Substitutions in a minibinder against Golgi phosphoprotein 3 GPP34

The target is Golgi phosphoprotein 3 GPP34 from Pseudonocardiaceae.

Target sequence: MPSLAEDFMLLVLDDESGRPVIDSVSLDHALAGAVLLELVNSGRVSPAGADDEDVKEGRLLVRDDSATGDAVLDDGLSRLEKKPVSAKRAVELLVKGTRVAVLGQLSTRGLITTEKSKVLGVFPRKSWPALDTEHEGRIRERLNAVLLRGEQADPHISSLVVLLSAIRAVHKIVEGDKSALKARAKEVAEGDFAGPAVKKAIASVHAATANVVVVSGGS

Starting binder sequence: HELTEEEAVKLRIRTYIREGLSDEEIRREMIALLRRYVPEEELEDPIEQLDILIEELRREHNHQ

Co-folded model of the target and the binder:
Amino acid sequence: MPSLAEDFMLLVLDDESGRPVIDSVSLDHALAGAVLLELVNSGRVSPAGADDEDVKEGRLLVRDDSATGDAVLDDGLSRLEKKPVSAKRAVELLVKGTRVAVLGQLSTRGLITTEKSKVLGVFPRKSWPALDTEHEGRIRERLNAVLLRGEQADPHISSLVVLLSAIRAVHKIVEGDKSALKARAKEVAEGDFAGPAVKKAIASVHAATANVVVVSGGS
Amino acid sequence: HELTEEEAVKLRIRTYIREGLSDEEIRREMIALLRRYVPEEELEDPIEQLDILIEELRREHNHQ
Repeated sequence: MPSLAEDFMLLVLDDESGRPVIDSVSLDHALAGAVLLELVNSGRVSPAGADDEDVKEGRLLVRDDSATGDAVLDDGLSRLEKKPVSAKRAVELLVKGTRVAVLGQLSTRGLITTEKSKVLGVFPRKSWPALDTEHEGRIRERLNAVLLRGEQADPHISSLVVLLSAIRAVHKIVEGDKSALKARAKEVAEGDFAGPAVKKAIASVHAATANVVVVSGGS
Repeated sequence: HELTEEEAVKLRIRTYIREGLSDEEIRREMIALLRRYVPEEELEDPIEQLDILIEELRREHNHQ
């Protein structure tokens, strides 16, 4: 069963061209955000509160260092275990190597393949066309149900919406009125699908991921 | 008939050659352009092709 990062990657890869439909900086930070969100959702990472002495409130603590069995998540957990950091710093720490590793996991699952493509008509680069779209199709239908038809999101879909919203890419993934999609995505991202501490952590990850887009978009 | 992307890239490099840029200067300009489309960790293969292309077009210029 694919991780948040794997499902996010599938959503943003064009099935035929095998290239992301979003810019490279947004992709890397959203994948890092996906790793962090999954560690939060599993209870392995949570923000420090008043009861956590000697740690600044809001810094991310590793609460459970047991292995997840996913190499990307376990590497991310190891990076965060070194010291408590802000959500912004956590996302920054998780960027390195994550995109390549997630693409490798998807290829191992037989969901995508690696092929050559061209930049500017001349320069070679890799692409990742879809081999099997059945799982991606189920994720897209769940997203459509939540974003277009008003159905309640489970935590996995809510997390994907958080990430897509943070990089302002909901309308690139779901067809519909852009303004309505933006408003609905905000409702889902702010919803009550988790307890107050988890909700606060999710908001921090959203802000950290979105901050990178604002800085990059300014250029 | 409009230029393809490939034709536009070749024209740009030929123009740099006519303007007197060295191969290293052309390489620097073209890598700056590639960075608009390609993240740093994906540049190795594009740069190898760029070096081949610069060499080819320099040879073309020197023979004419």

Every structure and every effect on binding below is a computed prediction, best read as a reasonable guess and not a measurement.

Round 1 applies E41L to the starting design, the first template. Binder E41, in helix 3, forms a salt bridge with target R99 and lies near the like charge of target D28. For binding to the target, E41L is predicted to be harmful. The variant has no reliable placement, so the contacts of L41 are unknown. Losing the salt bridge may cost more than relieving the repulsion gains. The template stays.

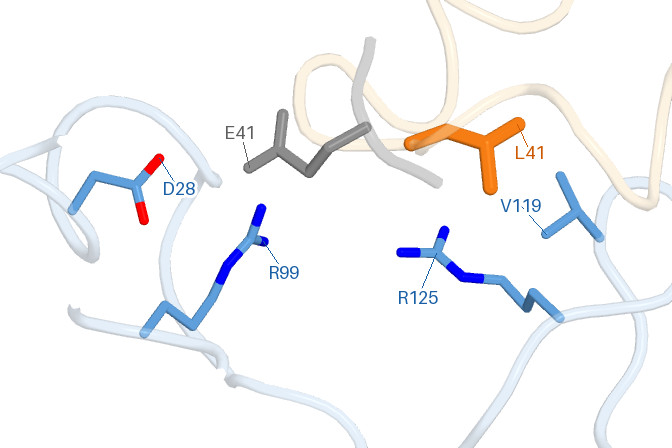
E41L laid onto the earlier pose, with the old side chain gray, the new one orange, and target D28, R99, V119 and R125 blue. In every panel, a dashed line is a polar contact in that particular model; the text follows the consensus of the predictions, so the two can differ.

Round 2 is E5M, in binder helix 1, where the glutamate rests against target L120. Judged against the template, E5M confers diminished predicted binding. Methionine might seem a natural partner for leucine, but the modelled complex is too uncertain to show such a contact or to explain the loss. E5 is kept.

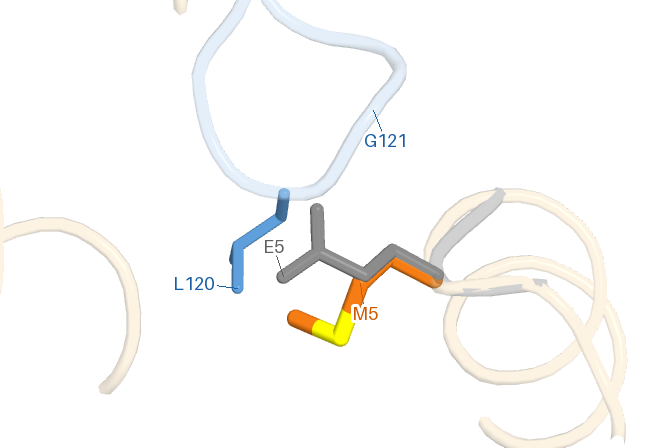
E5M superimposed on the earlier pose, beside target L120 and G121.

Round 3 tries L34Y. Binder L34, in helix 2, lies against the ring of target F123. One would expect the L34Y variant, compared with the template, to bind the target more weakly. No dependable binding mode emerges. The larger ring and its hydroxyl may fit poorly in a nonpolar spot that accommodates leucine, and L34 stays.

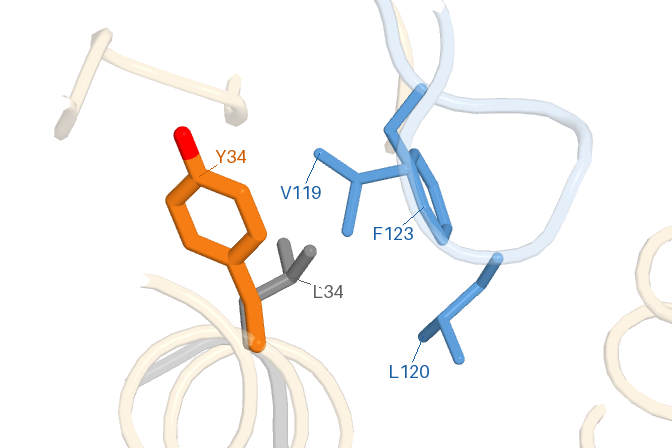
L34Y on the earlier pose, with target V119, L120 and F123.

Round 4 makes Q49M in binder helix 3, where the glutamine touches target F123 and P124. The takeaway for Q49M is that predicted binding holds steady. A nonpolar side chain is chemically reasonable beside these two rings, but the variant's position on the target is uncertain and no benefit shows. The template is unchanged.

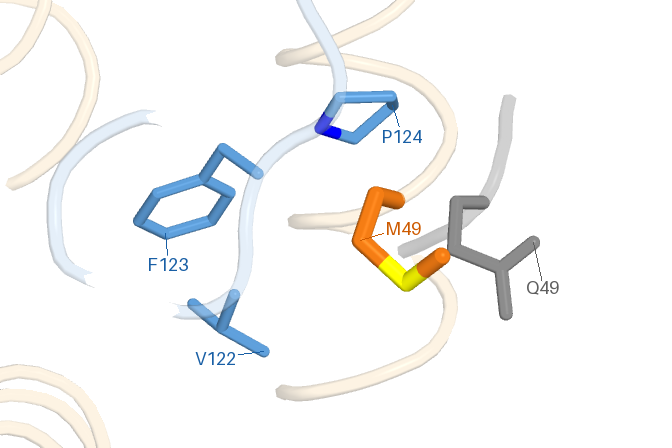
Q49M beside target V122, F123 and P124.

Round 5 is L53D, one turn further along helix 3, where the leucine only grazes target V122. On this target, L53D is computed to be a probable impairment. The aspartate's contacts cannot be assigned with confidence. A plausible reading is that a charge is costly to bring near a hydrophobic patch, even at its rim. L53 is retained.

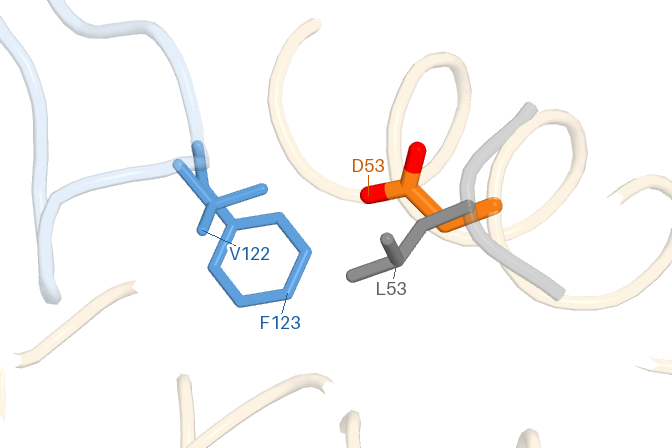
L53D with target V122 and F123.

Round 6 tests V9I. Binder V9, in helix 1, sits among target L120, V122 and F123. For the V9I variant, the modelled strength of binding persists. Isoleucine meets the same three residues, so its extra carbon seems to be tolerated without adding anything useful. The template keeps V9.

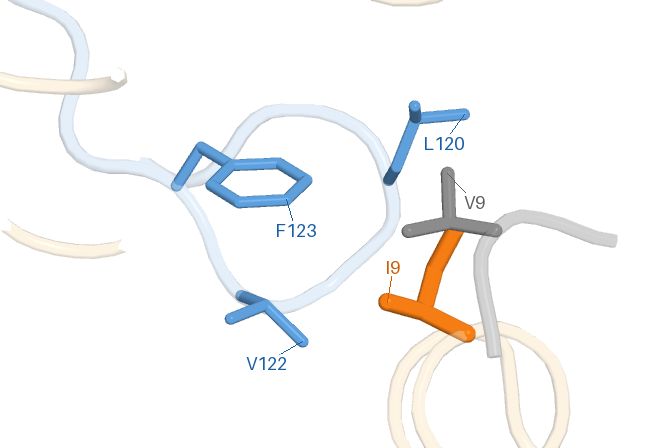
V9I among target L120, V122 and F123.

Round 7 introduces P46F in binder helix 3, where the proline makes only glancing contact with target F123 and P124. For binding to the target, P46F is predicted to be highly beneficial. F46 presses against target V119 and F123, and the interface shifts around it. Binder E5 gains target G121, binder L34 gains target L120, and binder E41 gains target V21. Meanwhile, binder V9 loses target V122 and F123, and binder Y37 loses target V119.

The ring probably covers hydrophobic surface that proline could hardly reach, and removing a proline from within the helix may also steady it. The P46F variant becomes the template.

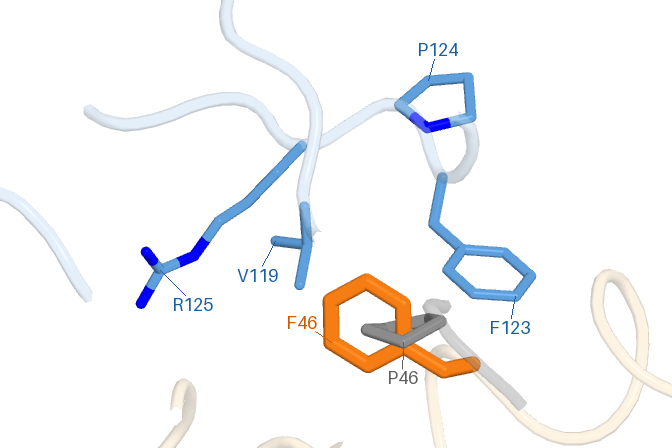
P46F, with the old binder laid onto the new pose, near target V119, F123, P124 and R125.

Round 8 combines E41P+Q49M. In the current template, binder E41 lies along target V21, I22 and D23, while binder Q49 touches target F123. Judged against the template, the pair confers improved predicted binding. P41 keeps V21 and I22 but leaves D23, M49 stays on F123, and binder D45 loses a salt bridge with target R19.

Proline is often comfortable at the start of a helix, and here it removes an acid from beside target D23. Methionine may be a better partner for the F123 ring. Q49M alone makes no difference in round 4, but that template lacks F46, so the credit cannot be divided. Both substitutions enter the template.

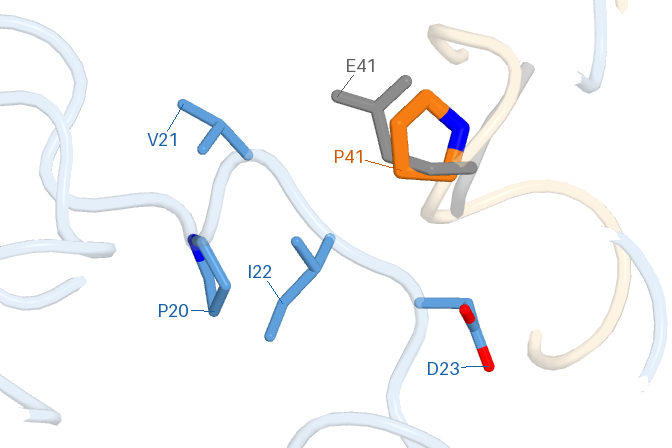
E41P alongside target P20, V21, I22 and D23.

Round 9 is V9W+L50V. Binder V9 now contacts target L120 and V122, and binder L50, in helix 3, contacts target F123. One would expect this variant to bind far more weakly than the template. It finds no well-defined position on the target. Tryptophan may crowd a site that accepts valine or isoleucine, and the shorter V50 may fall away from F123. Either could be responsible, and neither is kept.

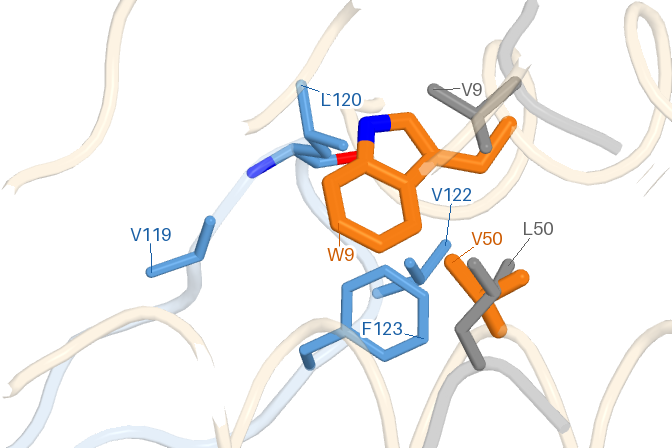
V9W+L50V on the earlier pose, with target V119, L120, V122 and F123.

Round 10 makes E55A at a binder helix 3 position that has no consistent contact with the target. The takeaway for E55A is that computed binding is about the same. Alanine also stays clear of the interface, which probably explains why losing the charge matters little. The template retains E55.

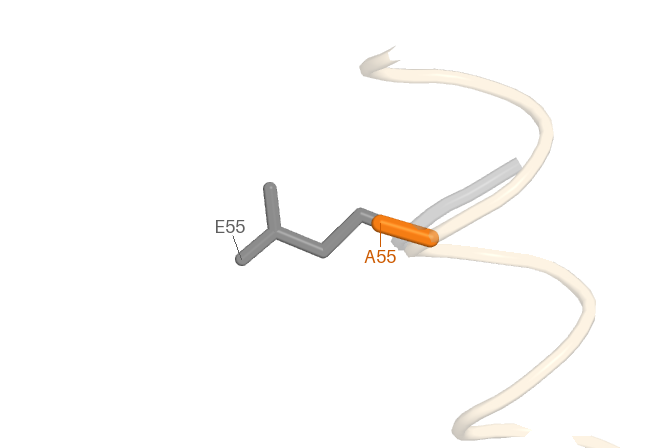
E55A, with no target residue near enough to draw.

Round 11 tries V38M+E40D. Binder V38, in the loop between helices 2 and 3, leans on target V119, while binder E40, early in helix 3, has no regular partner on the target. The prediction for V38M+E40D is a probable impairment, and a large one. The bound arrangement becomes uncertain. A long, flexible methionine may replace compact valine poorly, though an effect of aspartate on the start of the helix cannot be excluded. Both are dropped.

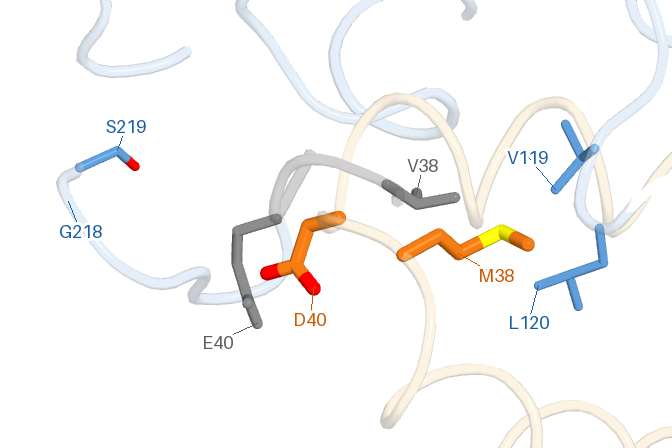
V38M+E40D with target V119, L120, G218 and S219.

Round 12 is F46I. In the template, binder F46 touches target V119, F123 and R125. For the F46I variant, the predicted strength of binding shrinks sharply. I46 still meets V119 and F123 but no longer reaches R125. Elsewhere, binder E42 comes to rest against target R125, binder D45 regains its salt bridge with target R19, and binder E44 approaches the like charge of target D23.

Hydrophobicity alone appears insufficient here. Both proline and isoleucine fare much worse than phenylalanine, which suggests that the reach and flat face of the ring matter. F46 stays.

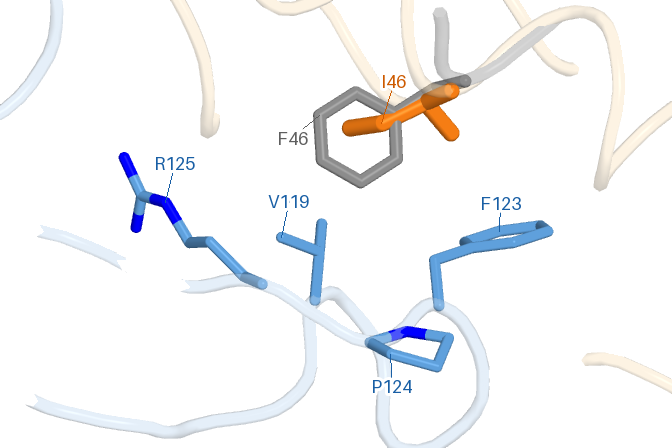
F46I near target V119, F123, P124 and R125.

Round 13 pairs L34N+E42Y. Binder L34 contacts target L120 and F123. Binder E42, in helix 3, lies against target R19 and forms salt bridges with both it and target R125. For binding to the target, the pair is predicted to be very harmful. No trustworthy contacts can be read for either new residue. Asparagine puts a polar amide in a hydrophobic site, and tyrosine removes the charge that pairs with the arginines, so either or both may account for the loss. The template stands.

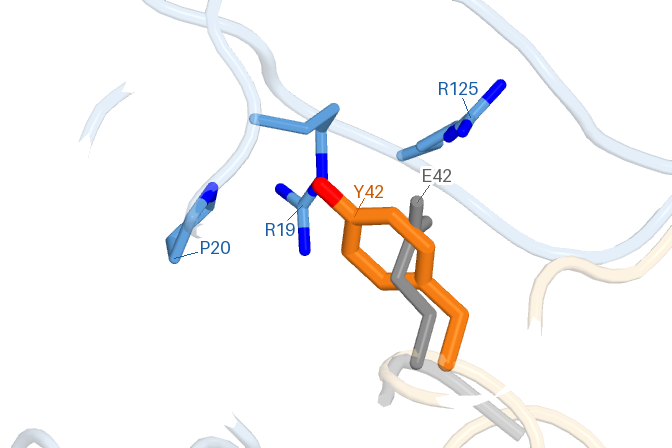
E42Y overlaid on the earlier pose, with target R19, P20 and R125.

Round 14 is I31V+M49Q. Binder I31, in helix 2, makes no lasting target contact, and binder M49 rests on target F123. Judged against the template, the pair confers greatly diminished binding in the prediction. V31 remains off the interface and Q49 still touches F123, so the contacts do not explain the drop. Methionine may suit the ring better now that F46 is present, or the smaller valine may loosen the binder's own packing. I31 and M49 are retained.

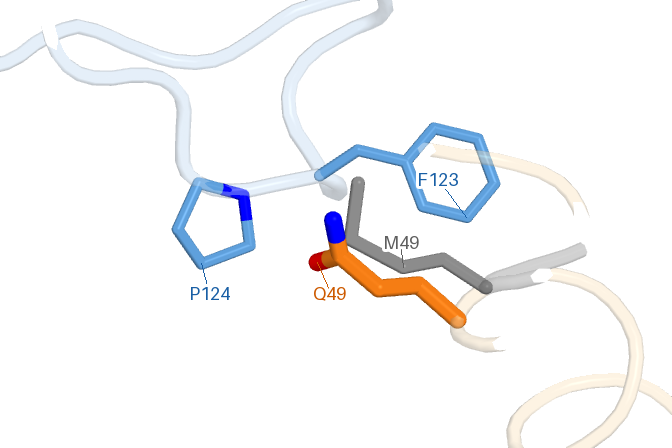
M49Q beside target F123 and P124.

Round 15 tests L50Y, replacing a binder leucine that sits against target F123. One would expect the L50Y variant to bind much more weakly than the template. Its placement on the target is unresolved. With binder L34, F46 and M49 already gathered around F123, there may be no room for a bulkier ring with a polar tip. L50 stays.

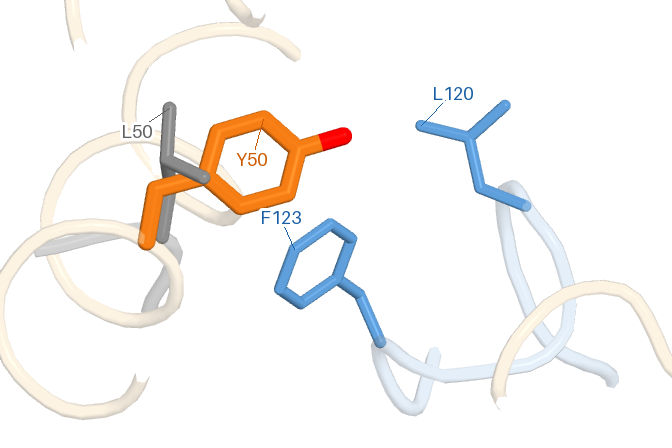
L50Y on the earlier pose, next to target L120 and F123.

Round 16 makes Y37H at the end of binder helix 2, where the tyrosine contacts target L120. The takeaway for Y37H is that predicted binding improves. Histidine touches the same leucine, so the contacts offer no clear reason. The smaller ring may simply sit more easily there. Y37H joins the template.

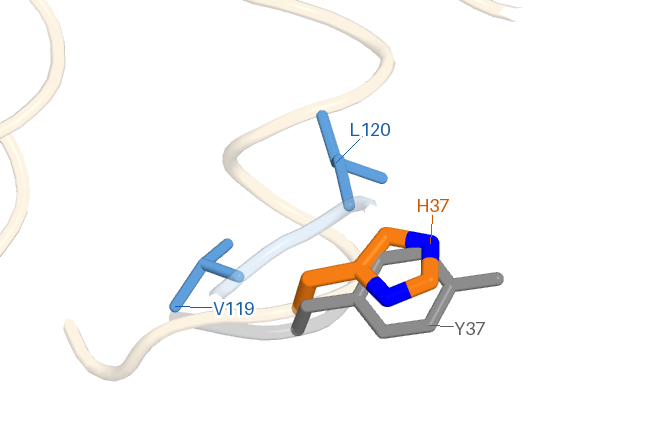
Y37H with target V119 and L120.

Round 17 is E2P+H63N. Binder E2 is in the N-terminal loop and binder H63 is at the far end of helix 3, and neither engages the target consistently. On this target, E2P+H63N is computed to be a probable wash. The new residues are likewise uninvolved, presumably because both positions lie outside the binding surface. Neither is carried forward.

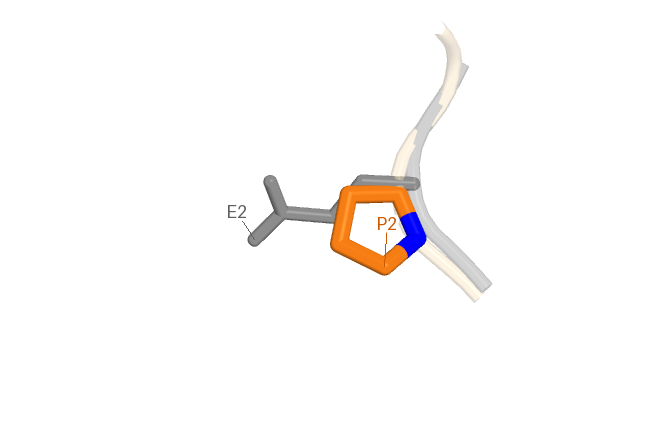
E2P, with no target residue close enough to be shown.

The best design overall is the template from round 16, which carries Y37H+E41P+P46F+Q49M. It is predicted to bind far better than the starting design, and its interface is modelled with confidence.

Final binder sequence: HELTEEEAVKLRIRTYIREGLSDEEIRREMIALLRRHVPEPELEDFIEMLDILIEELRREHNHQ

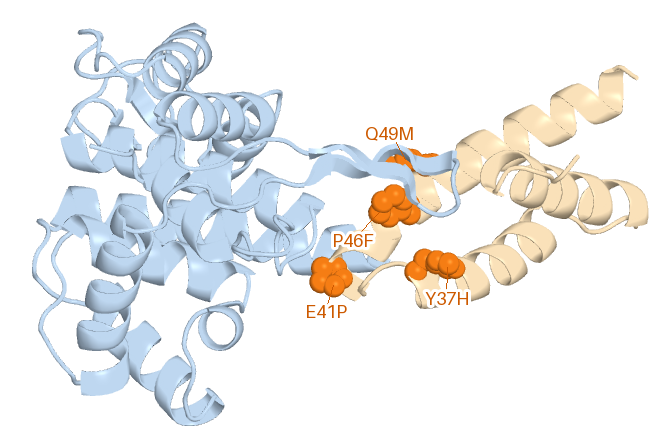
The whole final complex, with the target pale blue, the binder pale orange, and the side chains of Y37H+E41P+P46F+Q49M as orange spheres.

The predictions favor a binder that wraps the target's hydrophobic stretch from V119 to F123 in nonpolar side chains of the appropriate size. Target F123 is the centre, surrounded by binder L34, F46, M49, L50 and L53. The clearest preference is for phenylalanine at binder position 46, which also spans target V119 and R125. Leucine is favored at 34, 50 and 53 over the alternatives tried. Valine or isoleucine serves at binder position 9, against target L120 and V122, and binder V38 covers target V119. Beside target L120, the binder does better with histidine than tyrosine at 37, and with glutamate than methionine at 5. Binder L33 and E6 touch target L120 and V122 respectively, but are untested.

Next to this patch, the favored design sets binder P41 against target V21 and I22, pairs the acidic binder E42 with target R19 and R125, and hydrogen bonds binder D45 to target S24. The support for binder V38, P41, E42 and M49 comes from paired substitutions, so their individual value is less certain.

The predictions argue against adding rings indiscriminately, since tyrosine is unfavorable at binder positions 34 and 50. They also disfavor trading the ring at 46 for isoleucine and placing an acid at 53. More tentatively, they warn against tryptophan at 9, a polar residue at 34, a longer side chain at 38, a shorter one at 50, and losing the charge at 42. The substitutions tried away from the interface at 2, 55 and 63 leave expected binding about where it is.